# Editing a minibinder against a TGS domain

The binder covered a patch of strands and adjoining loops on a TGS domain-containing protein from Gemmatimonadota. On this surface a tyrosine, an isoleucine and an asparagine-glycine loop lay among several arginines.

Target sequence, possibly one domain of the protein: MSEAVRIYINGKPLDVEPTATALEAVAVWDETQADAIRSGERMITDSRGIQTANDTVVHNGAIFRIVRARQTAGDDSDYDSL

Starting minibinder, 77 residues: SVMRVVRAGERFVEKFNLPPKEGLKDMLRFLAKELRRGEDVRENLEQIRNVFEALRDEVPKYRAELERLIRMVRAAQ

Predicted structure:
């Protein structure tokens, strides 16, 4: 039996299936944002701003943020460019 | 003051065993970290306020405490 779990995207509550991934949850919340994440324009982070894999399975009470990703994808996080 | 929000929010979160407890606790710690770095904390404050408002709507018995927290966030904005 499915029990919806409550998550928060940018602080806004959303009820999703407990087996949903983070990207699936965003798609329920706003398909345009999901498209932006798929294209690499935006990314999903946890509540601390640490990037979360799109296929991360949600849990009850999960907090996600959708933030602007770096302009160029494919970087291997060459942090020397600070 | 934003640190007042952090301390009050942490006290609230520790009193309750609500599902977003760990995430909200992390948001508050991140808020303090960004404040120390001189970052713009307005978005983080707004998202924290959104969570407080959602919890207020979900659990009316905590309404008075959540209303106070929401007011503190607005004063810090």

Binder helix 2 laid M27 against target S47 and I63, and D26 and F30 against target R48. From helix 3, Q47 hydrogen-bonded to target R65, N50 to the backbone of target N10, and E58 to target Y8 while also pairing with target R6. Every structure and binding effect described here was predicted by computation, not measured. Each candidate was made from, and compared with, the best design up to that point, called the working design.

Candidate 1. L24M and L31N, both in helix 2, were predicted to stabilize the complex. L24 had grazed target I63, whereas the flexible methionine rested on target Y8, and N31 brought a polar group just within reach of target R65. The binder shifted, with M27 and F30 gaining contact with that arginine and loop residues P19 and P20 losing their partners. Neither edit could be credited alone, and both entered the working design.

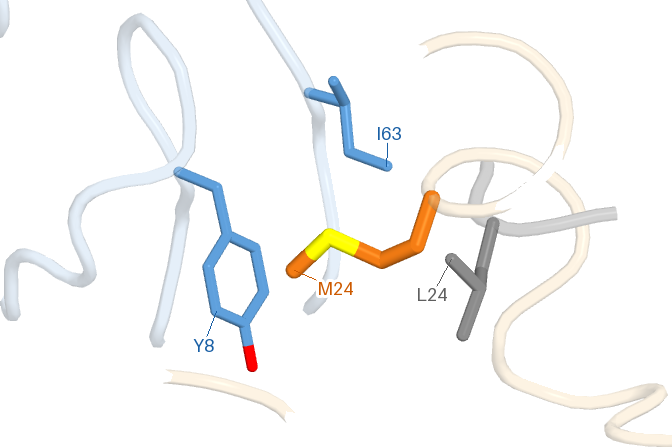
L24M near target Y8 and I63, with the old side chain gray, the new one orange and target residues blue. The close-ups each come from a single predicted structure, whose polar contacts are dashed; a bond that most other predictions lack is treated as absent in the text.

Candidate 2. D26L with N50S was predicted to destabilize the complex greatly. Leucine stayed against target S47 and R48 but could not keep the salt bridge that D26 now made with the arginine. Serine remained beside target G11 and K12 without the hydrogen bond to the target N10 backbone. Either lost polar contact could have been responsible.

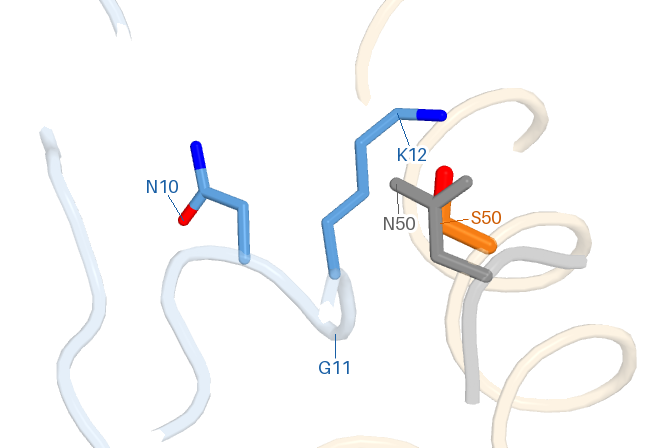
N50S beside target N10, G11 and K12.

Candidate 3. For F30W and N50L, the prediction was a strongly destabilized complex. The larger ring at position 30 lay against target R48 instead of R65. Leucine, whose side chain cannot hydrogen-bond, kept only the contact with target G11. Binder D40 also lost a salt bridge to target R68, leaving several possible causes.

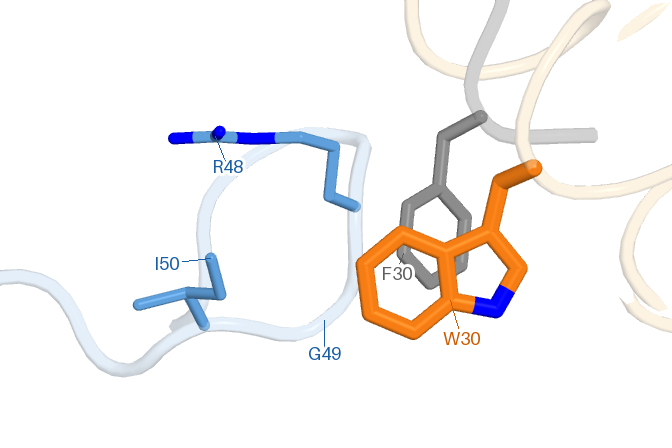
F30W with target R48, G49 and I50, the old binder laid onto the new pose.

Candidate 4. D26Y and Q47S together were predicted to destabilize the complex. Tyrosine still covered target S47 and R48, without the salt bridge. Binder S47 gave up the glutamine's packing against target N10 but hydrogen-bonded to its backbone and to target R65, which also bonded to binder N44. The added bonds apparently did not repay the lost charge or packing.

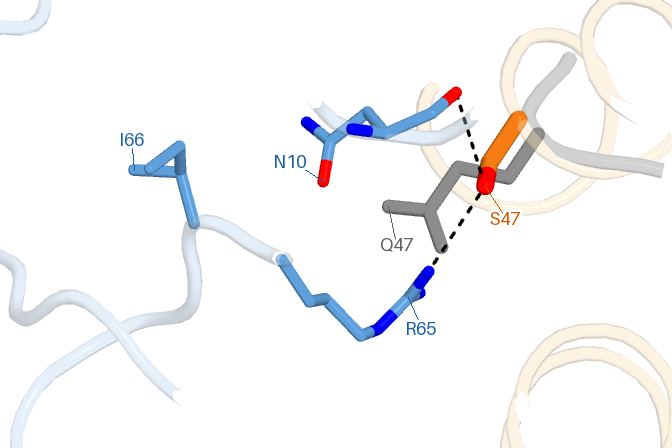
Q47S among target N10, R65 and I66.

Candidate 5. Combining D40N with V51F destabilized the modelled complex. The neutral amide at loop position 40 let go of target R68. In helix 3, where valine had only brushed target G11, phenylalanine reached target Y8, G11 and I63. Binder M24 and M27 lost contacts, however, suggesting that the ring competed with them for the same surface.

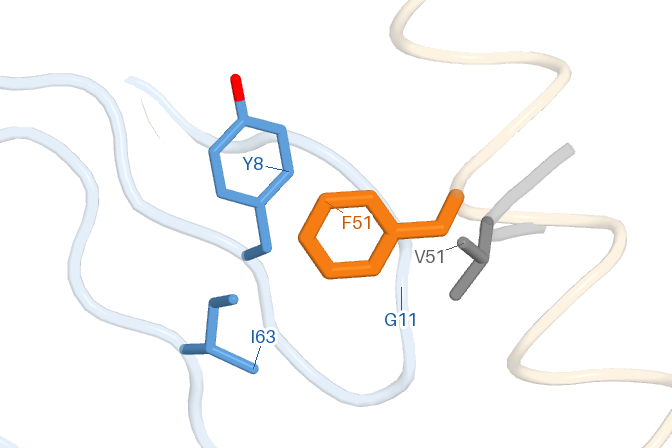
V51F with target Y8, G11 and I63.

Candidate 6. Q47A and A54V, both in helix 3, were predicted to make the complex less stable. Alanine could neither bond to target R65 nor sit closely against target N10 as glutamine had. Valine made firmer contact with target Y8 and P13, although binder E58 stopped leaning on that tyrosine. Gains elsewhere, including a salt bridge from binder E39 to target R70, evidently fell short.

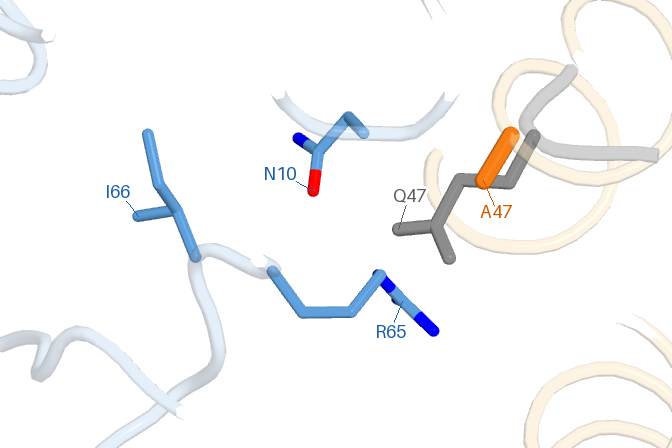
Q47A near target N10, R65 and I66.

Candidate 7. D40E plus E58Y brought a large predicted destabilization. The longer acid at position 40 preserved the salt bridge to target R68. Tyrosine at 58 found no lasting partner, giving up both the salt bridge to target R6 and the hydrogen bond to target Y8. That made E58Y the likelier cause, though it was not tested alone.

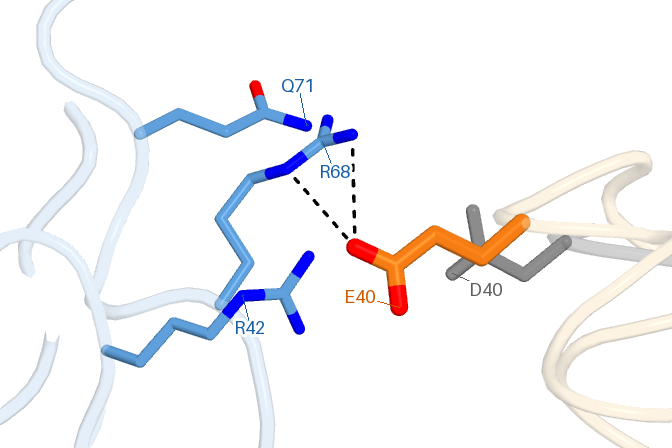
D40E with target R42, R68 and Q71.

Candidate 8. The neighbouring edits N50Y and V51T were predicted to destabilize the complex. Threonine skimmed target G11 much as valine had. Tyrosine lay over target G11 and K12 but made no bond to the target N10 backbone, suggesting that covering this loop did not fully replace hydrogen-bonding to it.

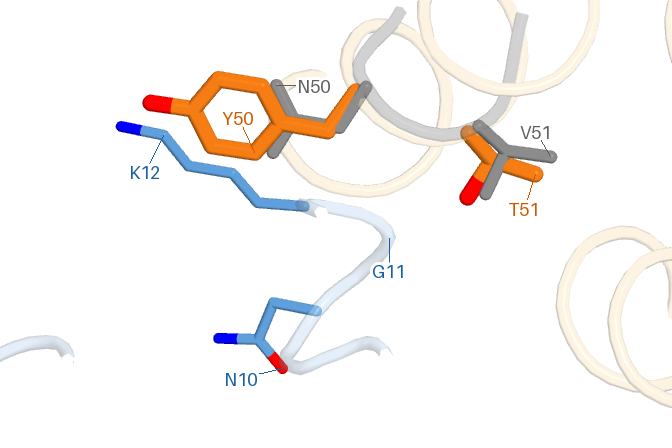
N50Y and V51T beside target N10, G11 and K12.

Candidate 9. With D26K and E58R, the complex was predicted to be severely destabilized. The binder could not be placed reliably, so no new contacts could be read. Both edits turned an acid into a base, and those acids had paired with target R48 and R6, respectively. Repulsion from the arginines was a plausible explanation.

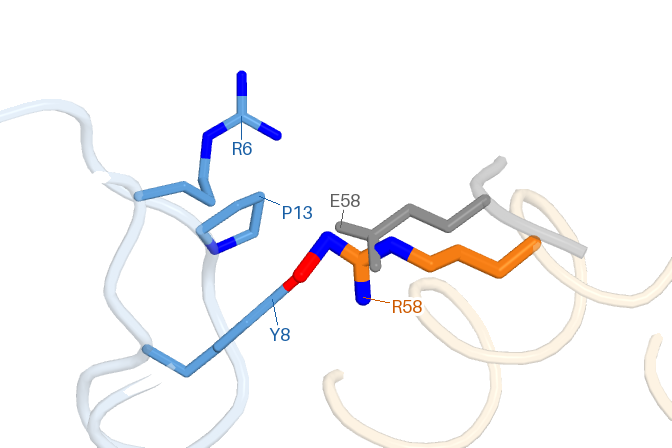
E58R with target R6, Y8 and P13.

Candidate 10. G23K and E43T were predicted to destabilize the complex markedly. In helix 2, glycine had made only glancing contact with target S47 and I63, while lysine lay along I63 and hydrogen-bonded to target H59. In helix 3, threonine lost the salt bridge from E43 to target R42, and the one from binder D40 to target R68 went too. Those losses may have outweighed anything the lysine added.

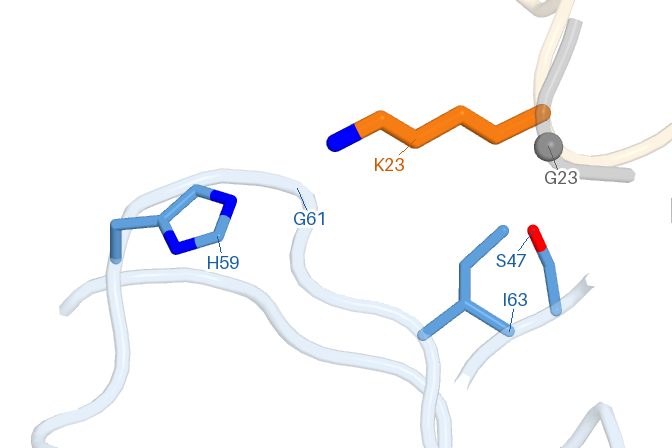
G23K among target S47, H59, G61 and I63.

Candidate 11. E43F alone strongly destabilized the predicted complex. The salt bridge to target R42 gave way to a faint contact from the ring, and a new hydrogen bond between binder K21 and target Y8 did not compensate. As a single edit, this pointed to the value of a negative charge at position 43.

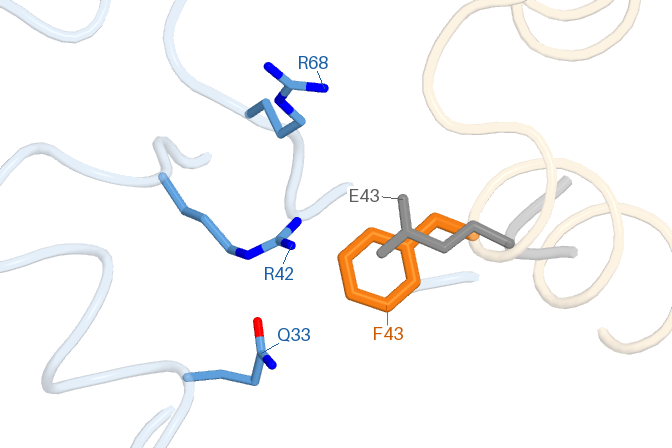
E43F near target Q33, R42 and R68.

Candidate 12. Pairing D26L with N50D was predicted to leave the complex far less stable, and no dependable binding arrangement emerged. Leucine again removed the charge facing target R48. Aspartate resembles asparagine in shape but lacks its hydrogen-bond donor, which the target N10 backbone may have required. The two effects could not be separated.

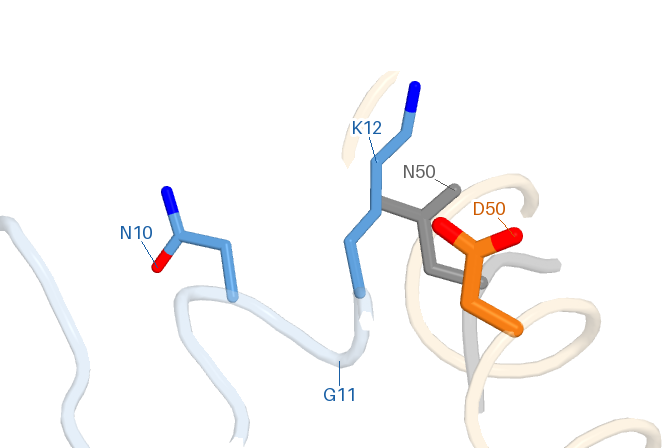
N50D with target N10, G11 and K12.

Candidate 13. N50L, this time by itself, was predicted to destabilize the complex greatly. Asparagine had bonded to the target N10 backbone while resting on target G11 and K12; with leucine, the binder's placement became uncertain. Since the two side chains are similar in size, the missing amide was the likely reason. This edit could also have sufficed to explain candidate 3.

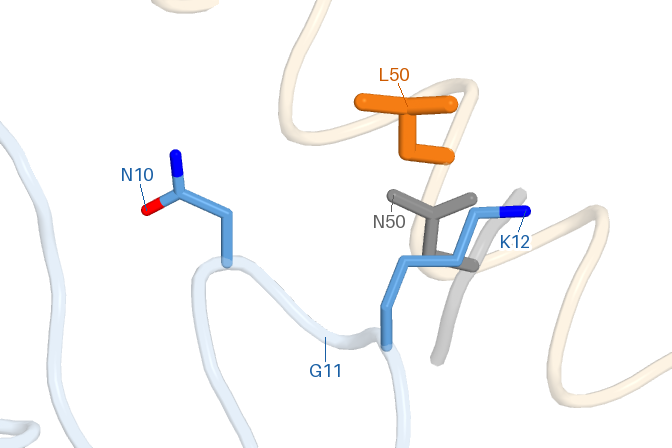
N50L near target N10, G11 and K12.

Candidate 14. M27K and Q47K produced a large computed destabilization, with no trustworthy position for the binder. M27 had nestled against target N10, G11 and R65, and Q47 had hydrogen-bonded to the same arginine. The lysines probably crowded positive charge around it while disrupting those contacts.

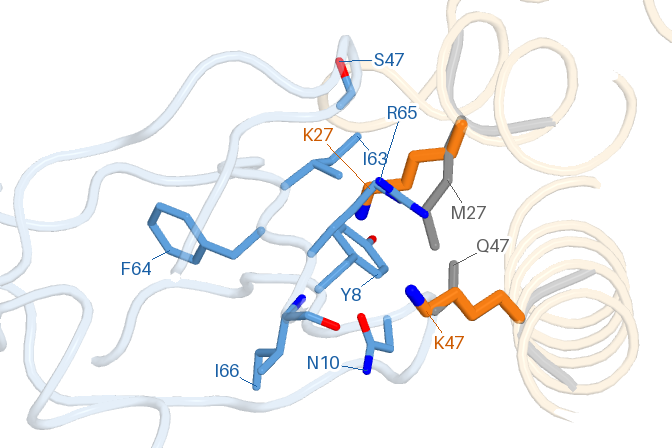
M27K and Q47K laid onto the earlier design's pose, with target residues including N10, I63 and R65.

Candidate 15. The loop edits F16L and P20A were predicted to stabilize the complex. Position 16 had no persistent contact with the target before or after. Alanine at 20 settled against target Y8 and G61, where proline had lacked a regular partner, and binder A54 regained target P13. Removing proline's backbone constraint may have let the loop fit better, though an indirect contribution from F16L remained possible. Both edits joined the working design.

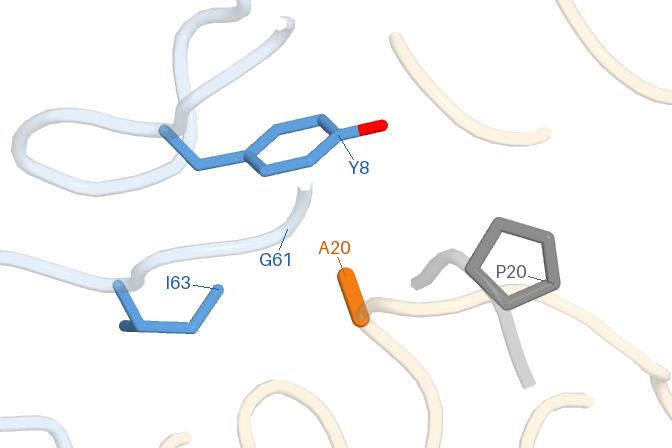
P20A with target Y8, G61 and I63, the old binder laid onto the new pose.

Candidate 16. M27D with E58R was predicted to destabilize the complex severely, and the binding geometry was left unresolved. Methionine had spanned target N10, S47, I63 and R65, a partly nonpolar site that a short acid would probably fill poorly. Arginine at 58 again put a positive charge where target R6 had met a negative one. Either change might have been enough.

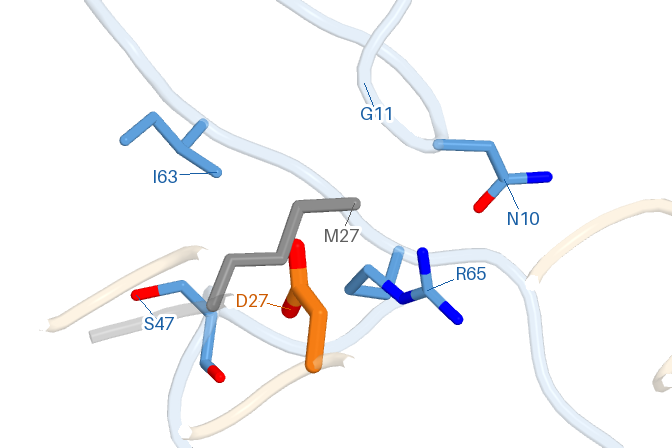
M27D among target N10, G11, S47, I63 and R65.

Candidate 17. On its own, N50S left the modelled complex much less stable. Serine kept contact with target G11 but lost target K12 and the bond to the target N10 backbone, and binder E58 no longer lay against target Y8. Although serine can donate a hydrogen bond, it was presumably too short to make this one.

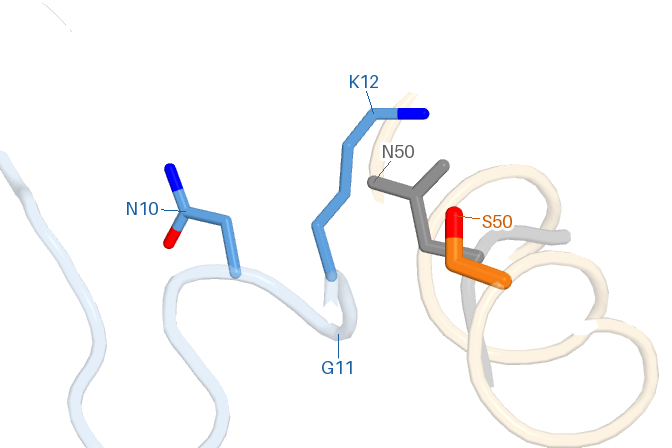
N50S with target N10, G11 and K12.

Candidate 18. F30Q, in helix 2, was predicted to stabilize the complex greatly. Phenylalanine had contacted target R48, G49 and R65, and glutamine kept only R48, so the contacts did not explain the gain. A flexible polar side chain may simply have suited this arginine-rich spot better. The edit was carried into the working design.

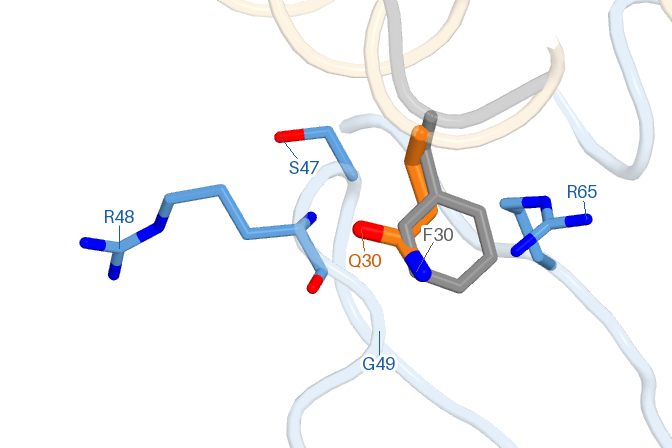
F30Q near target S47, R48, G49 and R65.

Candidate 18 was the best design overall, predicted to form a far more stable complex than the starting binder. It carried F16L, P20A, L24M, F30Q and L31N.

Final sequence: SVMRVVRAGERFVEKLNLPAKEGMKDMLRQNAKELRRGEDVRENLEQIRNVFEALRDEVPKYRAELERLIRMVRAAQ

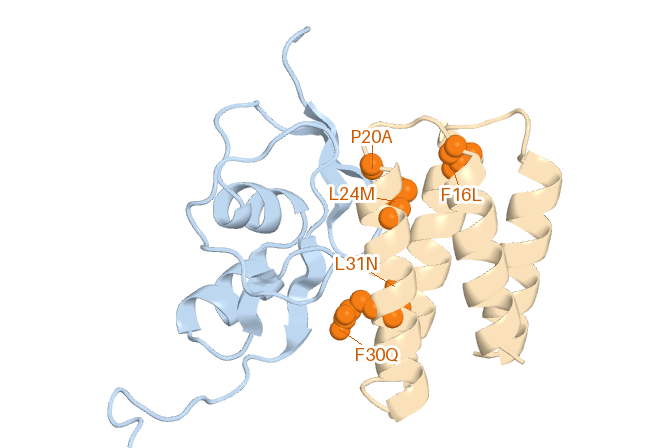
The whole final complex, with the target pale blue, the binder pale orange and side chains that differ from the start as orange spheres.

Against this target, the predictions favored a binder that hydrogen-bonded to the target N10 backbone and met the surrounding arginines with acidic or polar groups. Single edits gave the clearest evidence, supporting asparagine at binder position 50 over leucine or serine, glutamate at 43 facing target R42, and glutamine over phenylalanine at 30. Paired edits suggested keeping E58 for target R6 and Y8, an acid at 40 for target R68, and Q47 for target N10 and R65. They also supported D26 beside target R48, although its salt bridge was absent from the final model, in which binder E34 and N44 also engaged target R65.

Around target Y8 and I63, the favored binder used small or flexible nonpolar side chains: A20, M24 and M27. The predictions argued against replacing N50, neutralizing or reversing the interface acids, and, less certainly, putting a charge at 27. Extra packing did not rescue any candidate that gave up one of the established polar contacts.